The starting design is a 117-residue nanobody directed at the 3-hydroxymyristoyl/3-hydroxydecanoyl-(acyl carrier protein) dehydratase of Erwiniaceae.

Starting nanobody: DVQLVESGGGVVQPGGSLRLSCVASGYDFDFDSMGWYRQAPGKEREKVAHIDWNGYTTYADSAKGRFTISRDESKNTVYLQMNSLRPEDTAAYYCRAFLWSIDLSYWGQGTLVTVSS

Target: MPGLSEELSHFVVSPPQLICHEGEPDNMRCCFIFTADFSGFHGHFPGNPVLPGIVQIMLARYTAAAGKRARLIGVRRCKFLHSIKPGDTVSVDVKPGRHTGEYQAAIACNHIPCTRIVFELEHTGAWQ

Backbone model:
């Protein structure tokens, strides 16, 4: 599992960066494309590789951390709308939640909303 | 097709209240965020209030303490409760639904709010 976090960085196609949208809180965006050899697909599932929910939470944490240290405290809510498969273009967008340390992630695959996560990190600080 | 329909606008005296509603149709899932914007004659459109999927809200300074954004339990209707209305609140009010994960916005046609004696 420690190697999985490091392996994730190999599949980043656009590193975490601030995105500003009119009328919205600040947004951190990171983009990934996972090839079939990514170890996160191992055993999940034979003949039908699908990105596990725990890996998707790791993507949200990676994006929110934006080059800083961040420990995952917990996941408040998670909703999986569509599966993410090898070769999909994955966009991970993270915004602040309702209190310090809470974040909201929206993950899209091939321009289709795929996942939403509300989670909490320790010691993230403000994005600047 | 996604459509947003605003209602609840009208004419009120200063200090009055109005409740705006916006009903979204043509999209089977929750939007990432929804919000209210306004445009007074001769001015640029400005944000009034915003609410995310998880219920996180933000407000323009001009709206704080007077306006409240909320969503119904189905997440397809958003409201703006406007209290202590002032003449400078006179504007066309527009609903926005946003899928910030794919950079896609939808806008309603607007509802007029007039605050005058």
């Amino acid at each position: 599992m420690p190697g999985l976090s490091e392996e994730l960085s190999h599949f980043v196609v656009s590193p975490p960066q601030l995105i500003c949208h009119e009328g919205e809180p600040d947004n951190m965006r990171c983009c990934f494309i996972f090839t079939a050899d990514f170890s996160g697909f191992h055993g999940h599932f034979p003949g039908n590789p699908v990105l596990p929910g725990i890996v998707q939470i790791m993507l949200a944490r990676y994006t929110a951390a934006a080059g800083k240290r961040a420990r995952l405290i917990g996941v408040r809510r998670c909703k999986f709308l569509h599966s993410i498969k090898p070769g999909d273009t994955v966009s991970v967008d993270v915004k602040p939640g309702r209190h310090t340390g809470e974040y909201q992630a929206a993950i899209a695959c091939n321009h289709i909303p795929c996942t939403r996560i509300v989670f909490e990190l320790e010691h993230t600080g403000a994005w600047q | 097709d996604v459509q947003l329909v605003e209602s609840g606008g009208g004419v009120v005296q200063p200090g009055g209240s109005l409740r705006l509603s916006c009903v979204a149709s043509g999209y089977d899932f929750d939007f990432d965020s929804m919000g209210w914007y306004r445009q007074a004659p001769g001015k640029e459109r400005e944000k009034v209030a915003h609410i995310d999927w998880n219920g996180y809200t933000t407000y323009a300074d001009s709206a704080k303490g007077r306006f409240t954004i909320s969503r119904d339990e189905s997440k397809n209707t958003v409201y703006l409760q406007m209290n202590s209305l002032r003449p400078e609140d006179t504007a066309a009010y527009y609903c926005r639904a946003f899928l910030w994960s794919i950079d896609l916005s939808y806008w309603g046609q607007g509802t007029l709010v007039t605050v005058s004696s």

The nanobody lies across the target's strands and adjoining loops. CDR1 meets target R116, CDR2 reaches target R77, Q104 and V118, and CDR3 rests against target H21, R29, D93, K95 and A106. Framework and CDR residues together hold the target loop carrying E22, G23 and E24. Numbering is sequential along each chain and follows no antibody scheme. All structures and binding effects here are computed, and none has been tested experimentally.

Problem. Binder F29, in CDR1, makes no steady contact with the target. What does F29Y do?

Solution. The substitution is expected to enhance affinity, and this candidate becomes the incumbent, the best design so far and the basis for further changes. Y29 lies against target L81. The contact may contribute, or this peripheral position may simply suit a more polar side chain.

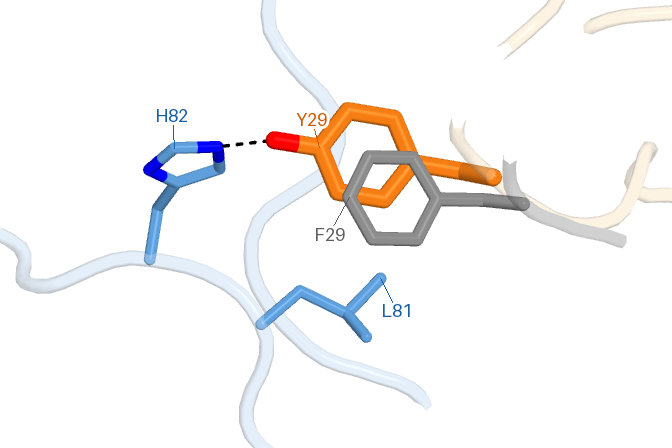
F29Y is shown near target L81 and H82, with the old side chain gray, the new one orange and target residues blue. In every panel, a dashed line is a polar contact in that particular model; only those that persist from model to model count as bonds in the text.

Problem. In CDR2, binder D52 hydrogen-bonds to target Q104. How does its amide counterpart, D52N, fare?

Solution. It is predicted to be strongly deleterious, so D52 stays. N52 keeps the bond to Q104, but nearby contacts shift: binder H50 moves from target P25 to G23, and binder N54 trades its bond to target R77 for one to Q104. The negative charge may help organize this region.

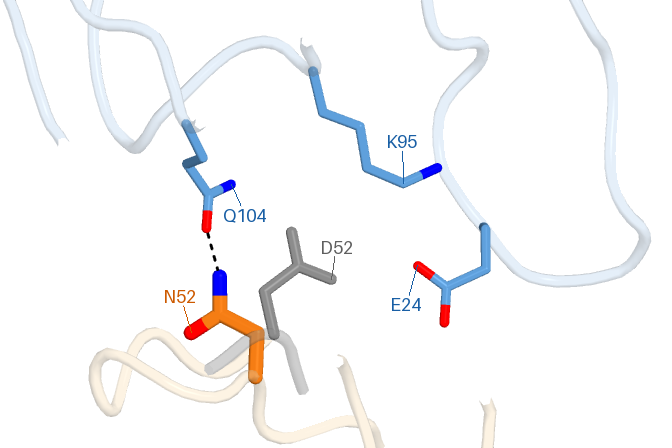
D52N is shown with target E24, K95 and Q104.

Problem. The ring of binder F98, in CDR3, rests on target H21 and E24. What follows when F98Y adds a hydroxyl?

Solution. Affinity is expected to fall sharply, and F98 is retained. Y98 hydrogen-bonds to H21 but gives up the original packing, while binder S33, Y37 and K47 each lose a contact with the target's E22–E24 stretch. The hydroxyl probably cannot fit without disturbing how this loop is held.

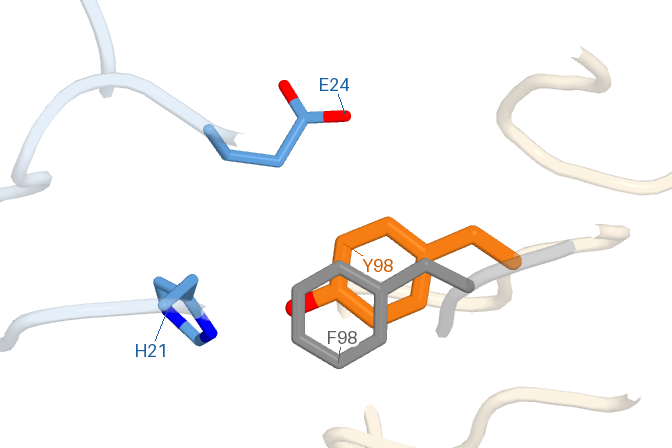
F98Y appears beside target H21 and E24.

Problem. Binder N54, in CDR2, hydrogen-bonds to target R77, makes a backbone hydrogen bond to R98 and touches V118. What is the effect of N54H?

Solution. This candidate is expected to reduce affinity and is set aside. H54 preserves the R98 and V118 contacts but lacks the bond to R77. A compact amide may fit these polar surroundings better than a ring.

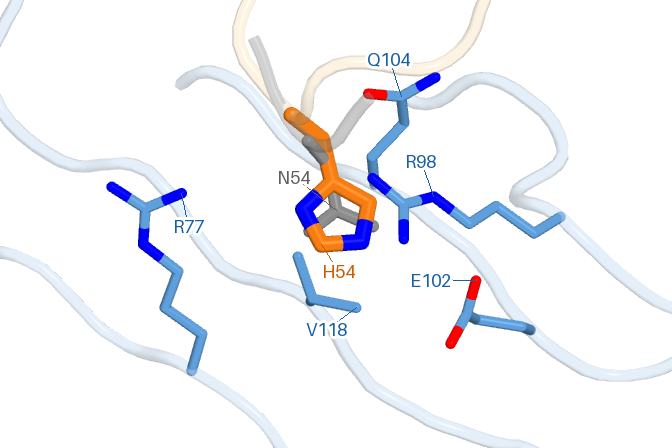
N54H is drawn among target R77, R98, E102, Q104 and V118.

Problem. Binder W100, in CDR3, covers target D93, K95, Q104 and A106, and its backbone bonds to target R29. How does W100D compare?

Solution. The prediction is strongly deleterious, and the incumbent stands. The candidate cannot be placed reliably on the target, so its contacts are unknown. A short acid presumably cannot replace the broad packing surface of the indole.

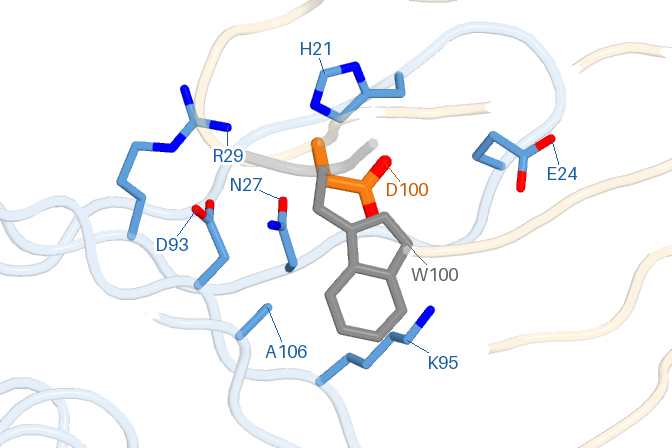
W100D is shown with target residues including R29, D93, K95 and A106.

Problem. Binder G55, in CDR2, only grazes target R98. What happens with the much bulkier G55W?

Solution. The change is predicted to be neutral and is not kept. W55 also just brushes R98, and binder H50 stops packing against target E24. The position seems to have room for bulk but little to offer it.

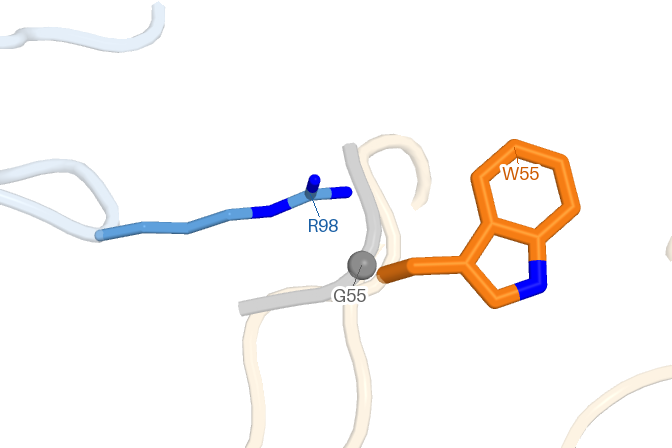
G55W appears next to target R98.

Problem. The incumbent's Y29 lies against target L81. What comes of removing its ring with Y29S?

Solution. Predicted affinity is essentially unchanged, and Y29 remains. S29 has only glancing contact with target L81 and R116. Ring packing therefore seems dispensable here, and the polarity shared by serine and tyrosine may matter more.

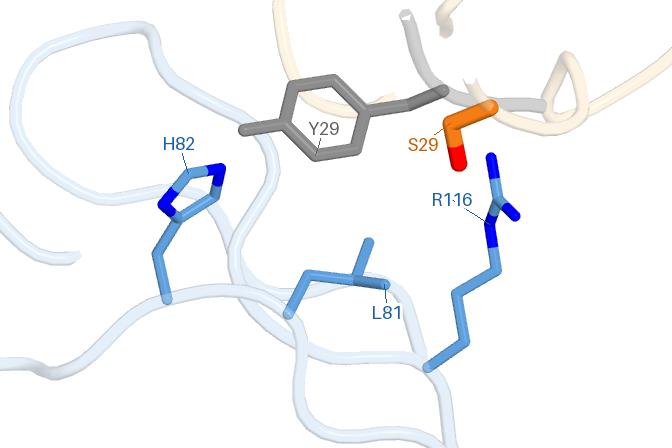
Y29S is drawn with target L81, H82 and R116.

Problem. In CDR1, binder D32 forms a salt bridge with target R116. How does D32L fare?

Solution. It is expected to reduce affinity greatly and is rejected. L32 finds no steady partner. Binder D30 and F31 gain packing against R116, but binder Y37 and K47 lose contacts with target E22 and G23. The added packing apparently cannot make up for the missing charge pair.

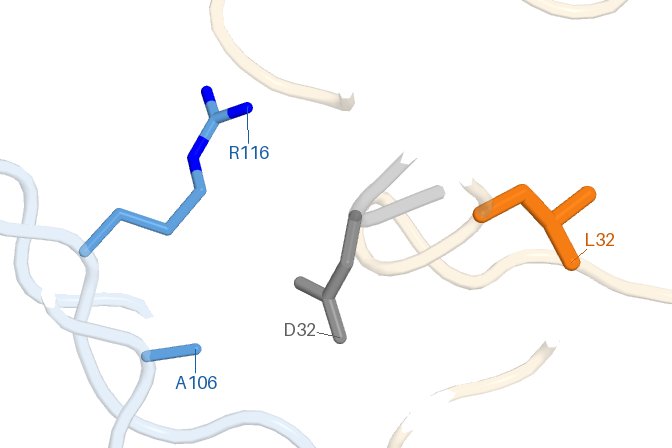
D32L is shown near target A106 and R116.

Problem. Binder F98 sits against target H21 and the acidic E24. What does a positive charge, F98R, do there?

Solution. A large reduction in affinity is predicted, so F98 stays. The arginine packs against E24 and forms a salt bridge with it, but leaves H21 and approaches the positive target K95. Binder S33, Y37 and K47 again lose loop contacts. Together with F98Y, this suggests a preference for a plain nonpolar ring.

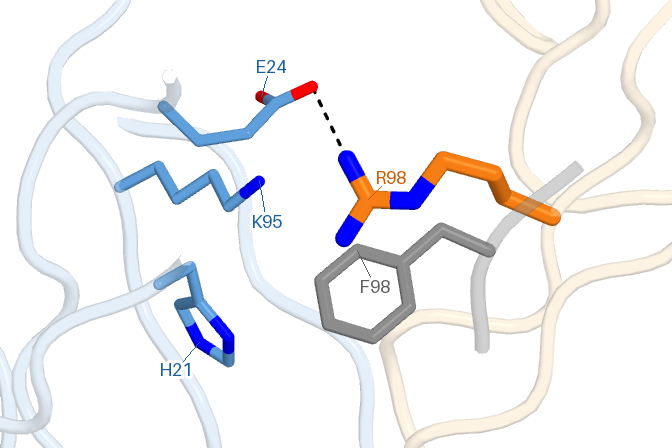
F98R appears with target H21, E24 and K95.

Problem. Binder D52 bonds to target Q104. What if D52E keeps the charge and lengthens the side chain?

Solution. This is predicted to be strongly deleterious and is discarded. E52 exchanges the Q104 bond for a salt bridge with target K95 and comes close to the negative target E24, which loses its bond to binder S33. Since asparagine also fares poorly, the site probably needs both aspartate's charge and its short reach.

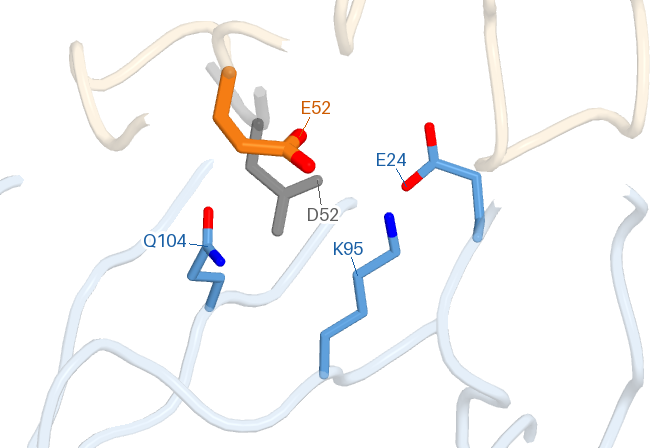
D52E is drawn among target E24, K95 and Q104.

Problem. Binder W100 spreads over target D93, K95, Q104 and A106. How does the longer acid in W100E perform?

Solution. Affinity is expected to drop steeply, and W100 is kept. Modelling yields no dependable bound arrangement. Neither acid supplies tryptophan's flat surface, and either might be repelled by target D93.

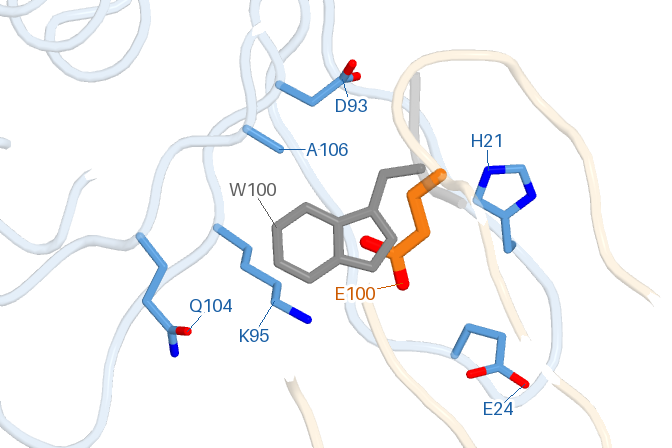
W100E is shown with target residues including D93, K95, Q104 and A106.

Problem. Binder W53, in CDR2, contacts target R77, Q104, R116, I117 and V118. What is the effect of a smaller ring, W53F?

Solution. The prediction is neutral, leaving the incumbent in place. F53 reaches only Q104 and R116. Binder N54 switches its bond from target R77 to E102, and binder S101 gains bonds to target D93 and the S91 backbone. These may offset the lost packing, or the smaller ring may suffice.

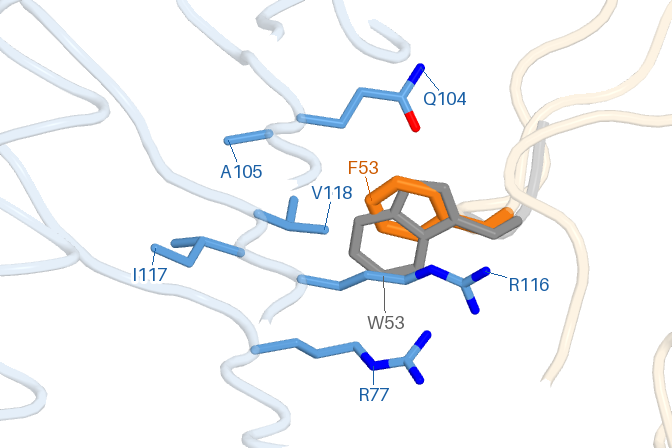
W53F appears with target residues including R77, Q104, R116, I117 and V118.

Problem. Binder D32 pairs with target R116. What happens when D32G removes the side chain?

Solution. The substitution is predicted to be deleterious and is dropped. G32 has no lasting target contact, although binder D52 gains a salt bridge with target K95. Losing the R116 pairing is the likely cost, and glycine may suffer less than leucine because it adds no nonpolar bulk.

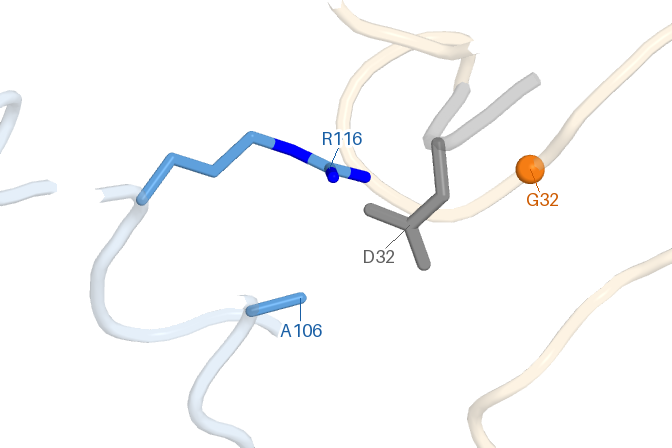
D32G is drawn near target A106 and R116.

Problem. Binder Y56, in CDR2, leans on target P25, G97 and R98. How does Y56R compare?

Solution. It is predicted to be beneficial, and the incumbent now carries F29Y+Y56R. R56 hydrogen-bonds to the backbone of target G97. Binder N54 gains a bond to target Q104, and binder R96 engages target H21 and E24. Binder Y37 and K47 lose their bonds to the target loop, and N54 leaves target V118. Arginine's long, hydrogen-donating side chain suits a backbone carbonyl, and the new polar contacts plausibly outweigh the losses.

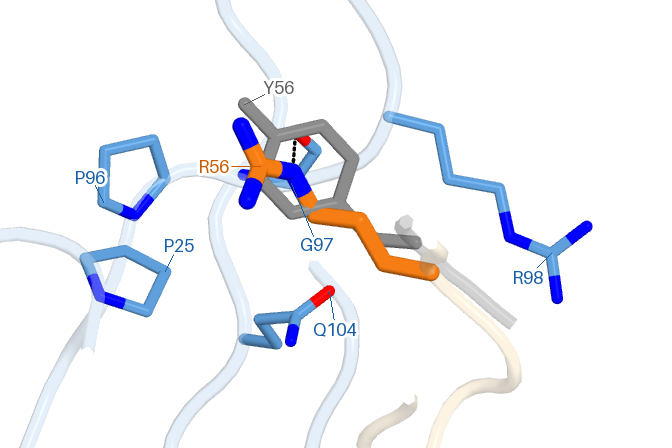
Y56R is shown with target P25, P96, G97, R98 and Q104.

Problem. Binder N54 now packs against and bonds to target Q104, keeping its backbone bond to target R98. What does N54D do?

Solution. Reduced affinity is expected, so N54 stays. D54 forms salt bridges with target R76, R77 and R98, but it leaves Q104 and sits near the negative target E102. Binder Y29 also loses target I112 and P113, and binder F31 loses its backbone bond to target R116. Repulsion and a looser CDR1 may outweigh the new charge pairs.

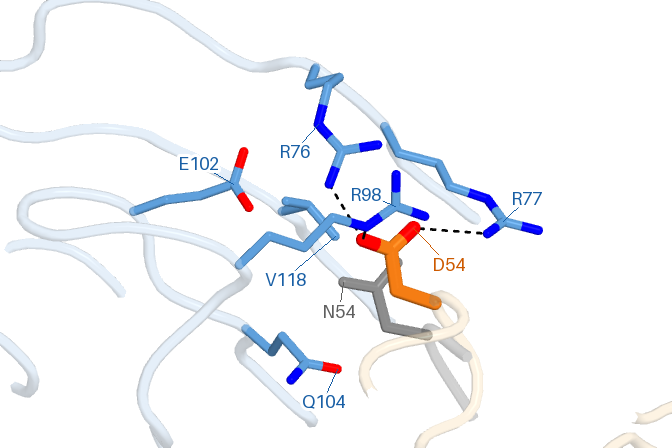
N54D appears among target R76, R77, R98, E102, Q104 and V118.

Problem. Binder D30, in CDR1, holds target R116 through a backbone hydrogen bond and a salt bridge. What follows from D30S?

Solution. No appreciable change in affinity is predicted, and D30 is retained. S30 keeps the backbone bond and replaces the salt bridge with a hydrogen bond. A neutral polar group seems sufficient here.

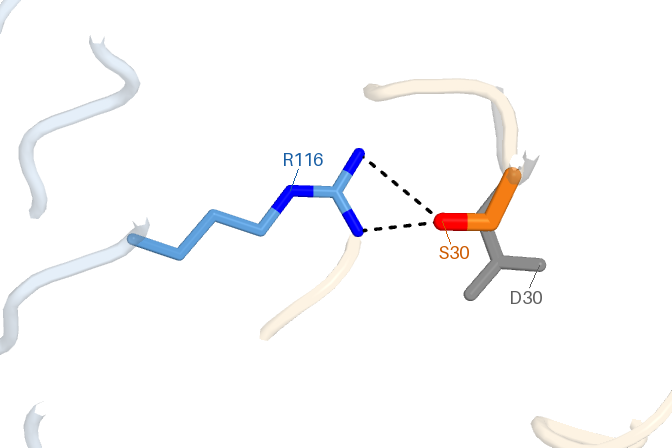
D30S is drawn beside target R116.

Problem. Binder D32 still forms its salt bridge with target R116. How does D32L fare with Y56R present?

Solution. Again it is predicted to be strongly deleterious, and the incumbent holds. L32 makes no steady contact, and binder Y29 comes away from target H82, I112 and P113. New contacts, including binder Y27 with target P113 and binder D30 with target K79, apparently cannot replace what aspartate provides.

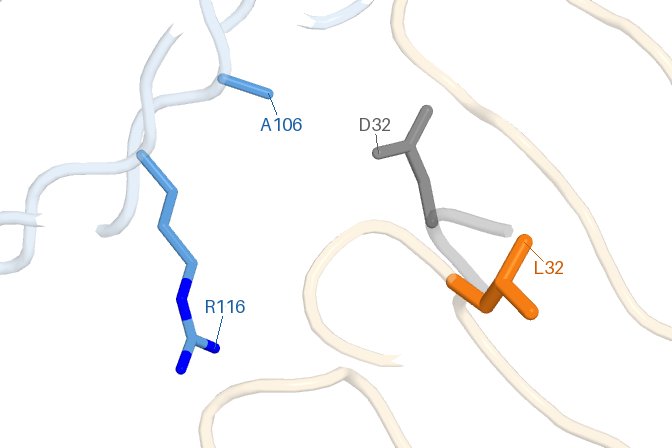
D32L is shown with target A106 and R116.

The best design overall is F29Y+Y56R. Together these substitutions are expected to enhance affinity greatly over the start, and the interface is modelled with confidence.

Final nanobody: DVQLVESGGGVVQPGGSLRLSCVASGYDYDFDSMGWYRQAPGKEREKVAHIDWNGRTTYADSAKGRFTISRDESKNTVYLQMNSLRPEDTAAYYCRAFLWSIDLSYWGQGTLVTVSS

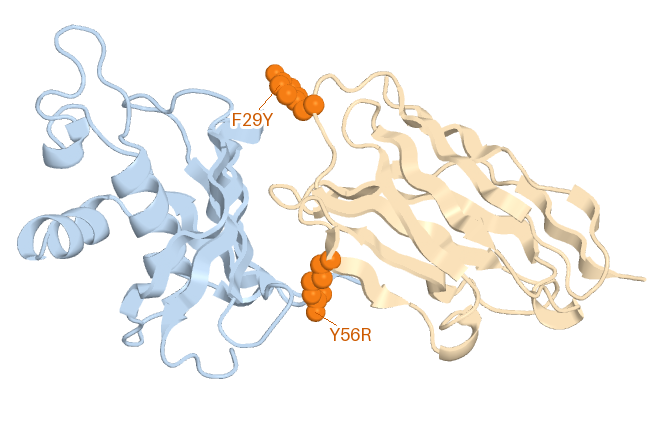
The whole final complex is shown with the target pale blue, the binder pale orange and the side chains of F29Y+Y56R as orange spheres.

Against this target, the predictions favor a binder built around D32, D52, F98 and W100. Position 32 needs an acid facing target R116, and position 52 a short acid beside target Q104. Position 98 does best with a nonpolar ring against target H21 and E24, and position 100 with a broad aromatic surface over target D93, K95 and A106.

Around that core, the predictions favor arginine at binder position 56, reaching the target G97 backbone, and a small neutral amide at 54. Tyrosine is preferred to phenylalanine at 29, with serine comparable when tried. Serine at 30, phenylalanine at 53 and tryptophan at 55 are each tolerated without predicted gain.

The changes to avoid are removing the charge at 32 or 52, lengthening 52, adding polar groups at 98, putting an acid at 100, and using histidine or aspartate at 54. A new salt bridge alone is a poor guide on this surface of mixed charges: F98R, D52E and N54D each make one, each also approach a like charge, and all are expected to reduce affinity.